# Shaping an antibody interface against PilT

The target was the bacterial twitching motility protein PilT: MRVLLDTHTFLWWISNDTRLSSRALEVISNGNNELLLSAASGWEIAIKVRLGRLQLPYEPERFIPEQLVINAIQSLPIKISHALHTYSLPIYHRDPFDRIIIAQAQLEGLPILTSDPQIAKYKVEIIW

The starting antibody Fv, with heavy (HC) and light (LC) chains each numbered sequentially, was: VH: EVQLVQSGAEVKKPGESLKISCKGSGYTFTRYYIGWVRQMPGKGLEWMGIIFAYSSFTRYSPSFQGQVTISADKSISTAYLQWSSLKASDTAMYYCARTRWLVFIGLIFDYWGQGTLVTVSS VL: QSVLTQPPSVSGAPGQRVTISCTGSSSNIAGGAYVHWYQQLPGTAPKLLIYGNNKRPSGVPDRFSGSKSGTSASLAITGLQSEDEADYYCQSSDNKNYIQVFGGGTKLTVL

All structures and binding effects were computed rather than measured, and may be mistaken.

## The CDR3 loops and the surface around target Tyr58

Step 1 combined HC V103L, F104M, I105L and G106P in CDR-H3 and was predicted to be very harmful. In the starting design, HC Val103 had rested against target Leu11 and Trp12, and HC Phe104 against target His8 and Leu54, while the other two residues only grazed target Gln55. The variant could not be placed reliably on PilT, and no single replacement could be blamed. The starting design remained the incumbent, the best so far.

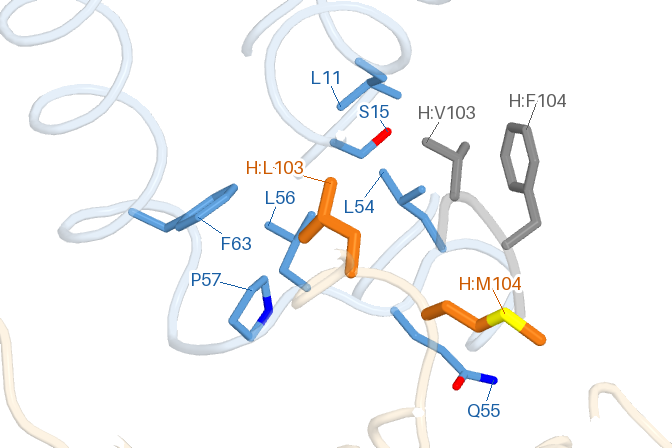
HC V103L and F104M overlaid on the earlier pose, with old side chains gray, new ones orange and target residues, including Leu11 and Leu54, blue. Throughout, dashed lines are the polar contacts of just the one model drawn; the discussion ignores those that don't recur across predictions.

Step 2, LC S93Q in CDR-L3, was predicted to be harmless. The longer glutamine reached the backbone of target Leu56 with a hydrogen bond, but LC Asn95 lost its packing against target Gln55. Gain and loss may have cancelled, and the incumbent stayed.

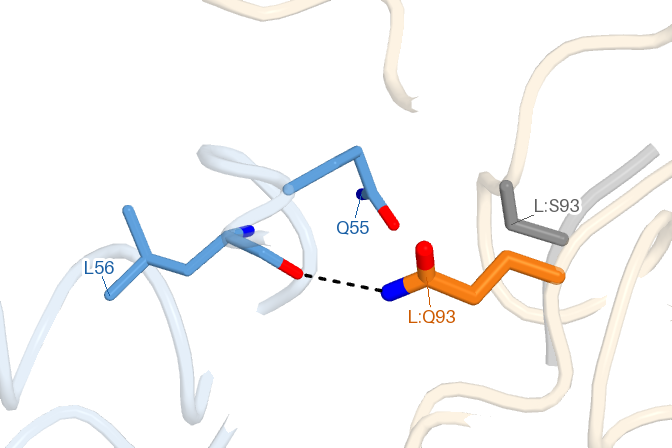
LC S93Q beside target Gln55 and Leu56.

In step 3, HC F57Y, R59Y, F104I and G106R were together predicted to be severely harmful. In CDR-H2, HC Phe57 had lain against target Tyr58 and Arg62, and HC Arg59 had formed a salt bridge with target Glu59. No dependable pose emerged to show whether CDR-H2 or CDR-H3 was responsible, and the set was dropped.

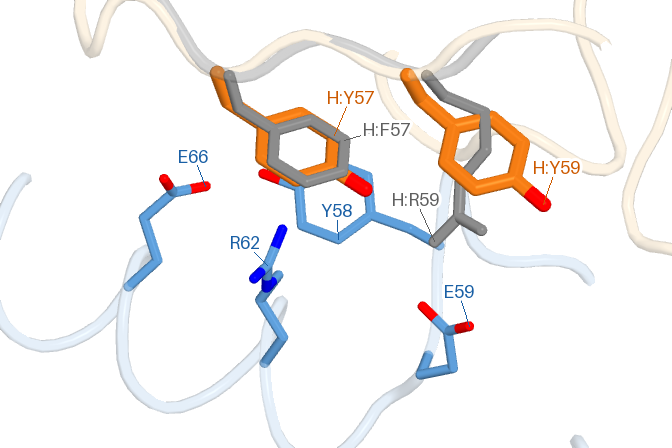
HC F57Y and R59Y overlaid on the earlier pose, near target Tyr58, Glu59 and Arg62.

Step 4 introduced HC R31W, Y33M and F57M with LC Y98F, a set predicted to be harmless. HC Trp31 lost the arginine's hydrogen bonds to target Trp13 and Asn16. HC Met33 kept target Pro57 but lost Tyr58, while HC Met57 preserved its predecessor's contacts. LC Phe98 added target Val49 and Pro57, perhaps offsetting the losses. The incumbent was retained.

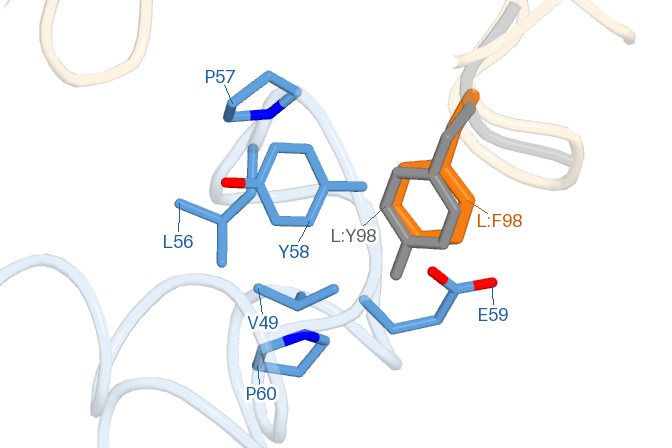
LC Y98F among target Val49, Pro57, Tyr58 and Glu59.

The prediction for step 5, HC F57V and R59V, was neutral. Both valines touched target Tyr58, and LC Asn95 traded packing for a hydrogen bond to target Gln55. The salt bridge vanished, as did hydrogen bonds from HC Ser55 to target Glu66 and from HC Arg100 to target Asn16. These polar links therefore seemed replaceable, although the valines were not adopted.

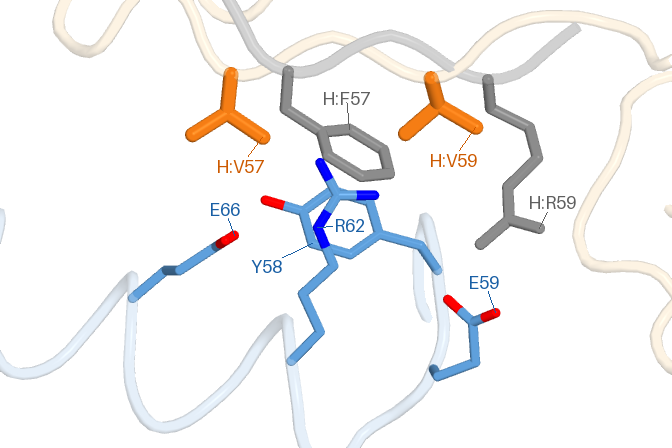
HC F57V and R59V facing target Tyr58, Glu59 and Glu66.

## CDR-H3 along target Gln55

Step 6, HC V103P, was predicted to be helpful. Proline kept target Leu11, exchanged Trp12 for Ser15, and formed a backbone-to-backbone hydrogen bond with target Gln55. HC Trp101 also gained target Leu11, and LC Asn95 hydrogen-bonded to target Gln55. Because its ring restricts the backbone, proline may have held its own carbonyl in position to accept a bond. This variant became the incumbent.

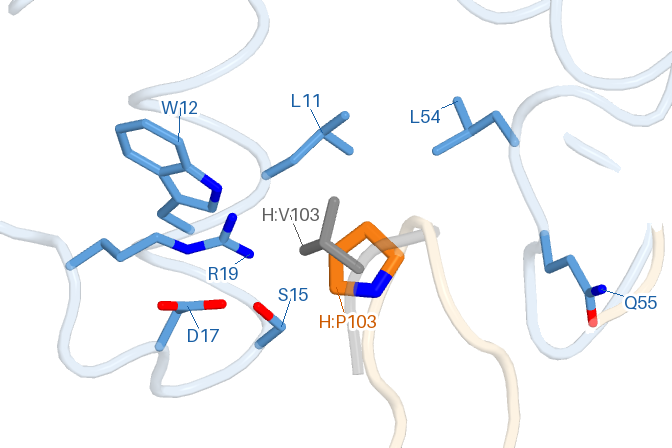
HC V103P near target Leu11, Trp12, Ser15 and Gln55.

HC G106T, in step 7, was predicted to be very harmful and was discarded. Threonine packed against target Gln55, and HC Arg31 gained contacts with target Trp13 and Asn71, so the contacts did not explain the result. The loop may have needed a backbone shape or tight clearance available to glycine.

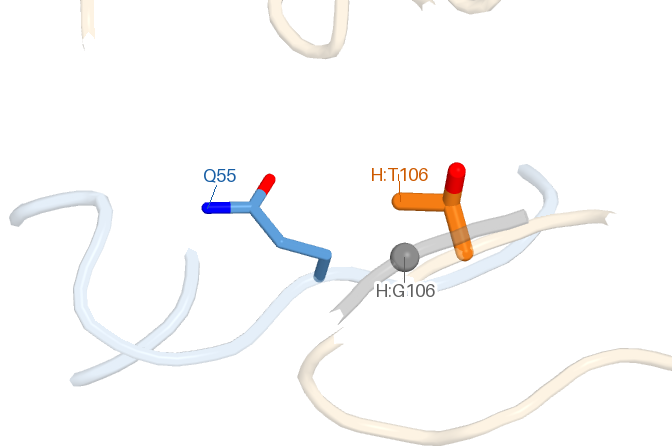
HC G106T next to target Gln55.

Step 8 joined HC W101K, F104G and G106Y to LC Y98F and was predicted to be highly harmful. HC Trp101 had nestled among target Leu11, Ile14, Ser15, Gln55, Leu56, Pro57 and Phe63, hydrogen-bonding to the Gln55 backbone. The variant had no credible pose and was set aside. Lysine probably suited this largely nonpolar site poorly, but the other replacements confounded that reading.

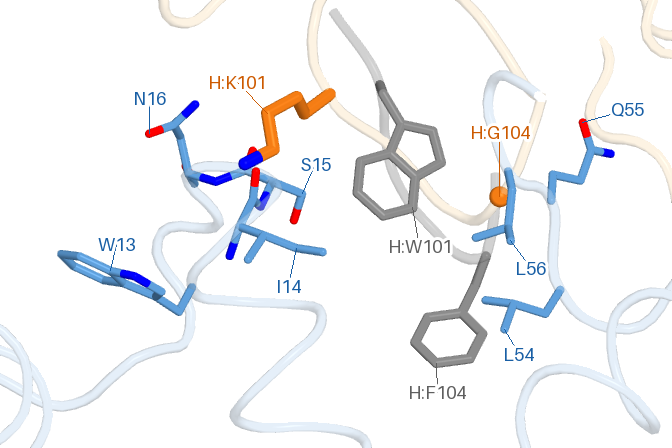
HC W101K and F104G overlaid on the earlier pose, near target Ile14, Leu54 and Gln55.

## The rim and the aromatic contacts

Step 9, HC R31G in CDR-H1, was predicted to be harmless. Arginine had packed against and hydrogen-bonded to target Asn16, which glycine scarcely reached, and HC Trp101 lost target Leu11. These contacts apparently contributed little, and the incumbent stood.

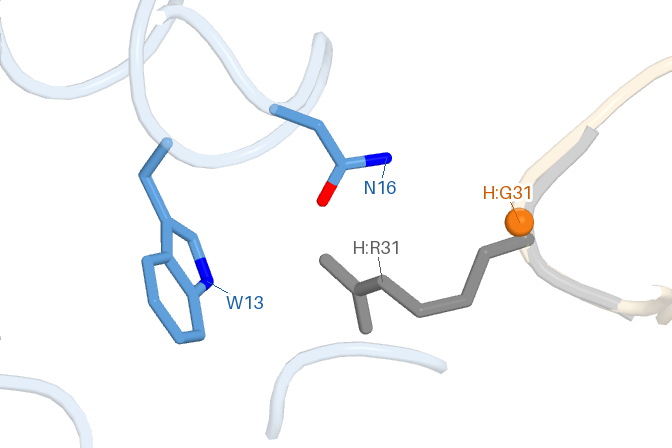
HC R31G beside target Trp13 and Asn16.

For step 10, HC S55F with LC S93G, the predicted effect was harmful. HC Ser55 gave up its hydrogen bond to target Glu66 for phenylalanine packing against Glu66 and Ile70, while LC position 93 still only brushed target Gln55. A nonpolar ring beside a carboxylate may have been a poor trade, or glycine may have loosened CDR-L3. Neither was kept.

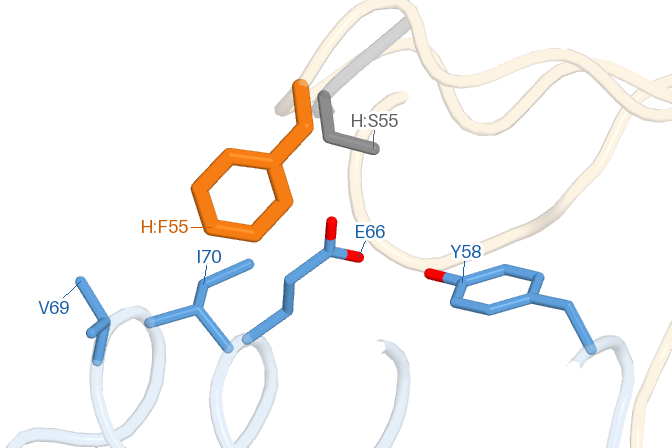
HC S55F facing target Glu66 and Ile70.

Step 11 paired HC Y54Q with W101K and was predicted to be severely harmful. It removed one ring from target Ile70 and another from the site around target Ile14 and Phe63, leaving no trustworthy pose. The tryptophan's broader contacts made it the likelier loss, though it was not tested alone. The pair was rejected.

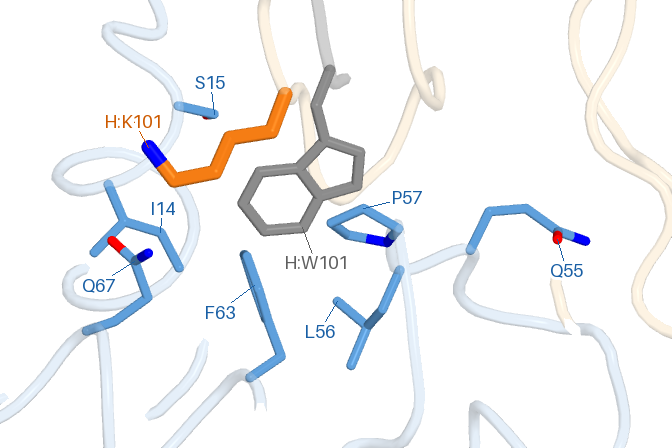
HC W101K among target Ile14, Leu56, Pro57 and Phe63.

In step 12, HC A53S and F104Y with LC Y34S and Y98F were predicted to be helpful. HC Tyr104 preserved the ring's packing against target His8 and Leu54, adding Leu11 and a hydrogen bond to His8. LC Phe98, lacking a hydroxyl, kept target Tyr58 and Glu59 and exchanged Pro57 for the nonpolar Val49, Leu56 and Pro60. HC Ser53 and LC Ser34, like their predecessors, made no lasting contact, and HC Arg100 lost its bond to target Asn16. The aromatic replacements offered a plausible explanation, but neither was isolated. All four entered the incumbent.

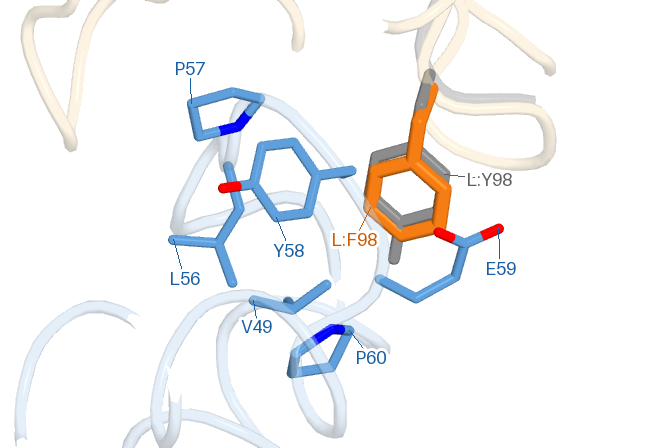
LC Y98F with target Val49, Leu56, Tyr58 and Pro60.

Step 13, HC I105K, was predicted to be harmful and was not retained. Both side chains merely skimmed target Gln55. HC Arg100 regained its bond to target Asn16 as HC Arg31 lost packing there, and LC Asn95 swapped its hydrogen bond to target Gln55 for packing. These shifts gave no clear cause, though isoleucine may have supported the loop itself.

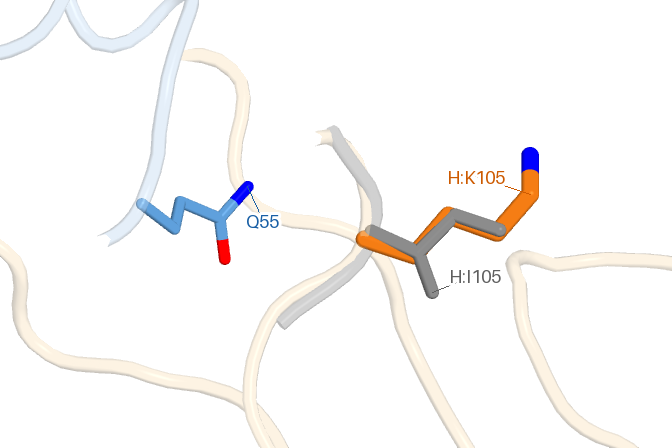
HC I105K beside target Gln55.

HC R31S and W101K, tried in step 14, were predicted to be very harmful and were abandoned. HC Arg31 had bonded to target Trp13 and Asn16, and HC Trp101 had occupied its nonpolar site, but the variant could not be positioned with confidence. Since removing that arginine had been tolerated earlier, suspicion fell mainly on losing the tryptophan.

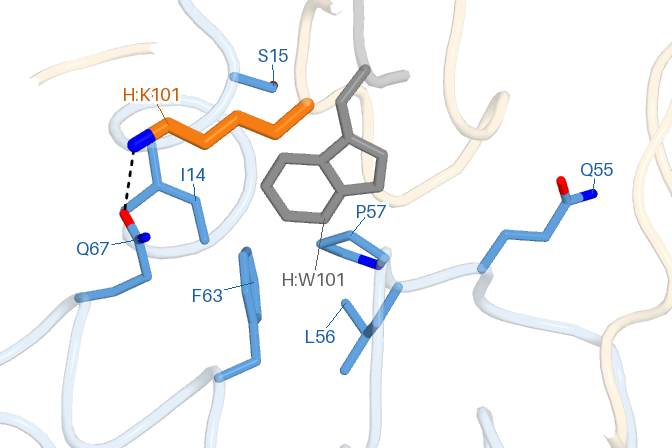
HC W101K near target Ile14, Gln55 and Phe63.

## CDR-H2 and CDR-H3 together

Step 15 made HC F52Y and L102E, a pair predicted to be helpful. HC Tyr52 lay against target Ile70 as phenylalanine had, and HC Glu102 just reached target Gln55, where leucine had made no stable contact. Hydrogen bonds from HC Arg31 to target Trp13 and from LC Asn95 to target Gln55 disappeared, as did HC Tyr104's packing against target Leu11. The contacts did not account for the gain, although more polar side chains may have suited these positions. Both joined the incumbent.

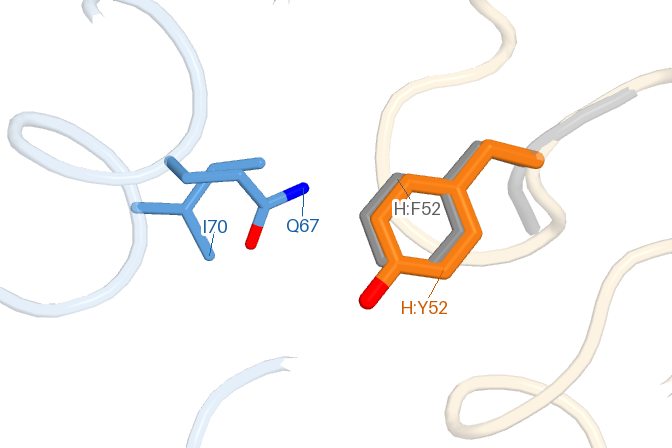
HC F52Y near target Gln67 and Ile70.

Step 16 combined HC F57Y, P103D, Y104I and G106Y and was predicted to be highly harmful. It altered the ring against target Tyr58 and removed the proline bonded to target Gln55, the tyrosine bonded to target His8, and the sensitive glycine. Without a reliable pose these effects could not be separated, and the incumbent held.

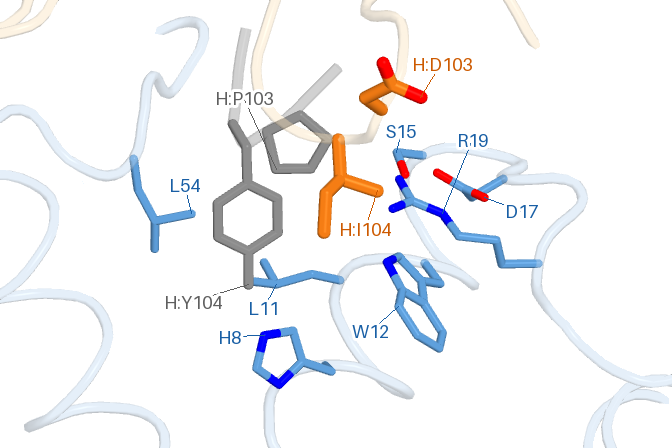
HC Y104I and P103D overlaid on the earlier pose, near target His8, Leu11, Ser15 and Leu54.

## The whole interface

The best design came from step 15 and carried HC F52Y, A53S, L102E, V103P and F104Y with LC Y34S and Y98F. It was predicted to be far better than the start, with a confidently modelled interface.

Its sequence was: VH: EVQLVQSGAEVKKPGESLKISCKGSGYTFTRYYIGWVRQMPGKGLEWMGIIYSYSSFTRYSPSFQGQVTISADKSISTAYLQWSSLKASDTAMYYCARTRWEPYIGLIFDYWGQGTLVTVSS VL: QSVLTQPPSVSGAPGQRVTISCTGSSSNIAGGASVHWYQQLPGTAPKLLIYGNNKRPSGVPDRFSGSKSGTSASLAITGLQSEDEADYYCQSSDNKNFIQVFGGGTKLTVL

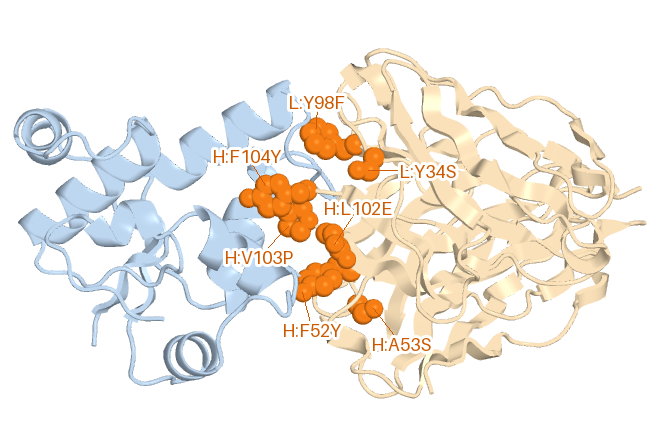
The final complex, with PilT pale blue, the antibody pale orange and side chains that differ from the start as orange spheres.

The predictions favored a binder centered on CDR-H3: tryptophan at HC 101 against target Ile14, Leu56, Pro57 and Phe63, proline at HC 103 along the target Gln55 backbone, an aromatic ring at HC 104 beside target His8, isoleucine at HC 105 and glycine at HC 106. Within combinations, they also favored phenylalanine at LC 98 near target Val49 and Pro60, glutamate at HC 102, tyrosines at HC 52 and 54 against target Ile70, and a small hydrogen-bond donor at HC 55 for target Glu66.

HC 31, 57 and 59 appeared tolerant. The predictions disfavored lysine at HC 105, and every variant with lysine at HC 101 or a larger residue at HC 106, even when that residue added contacts.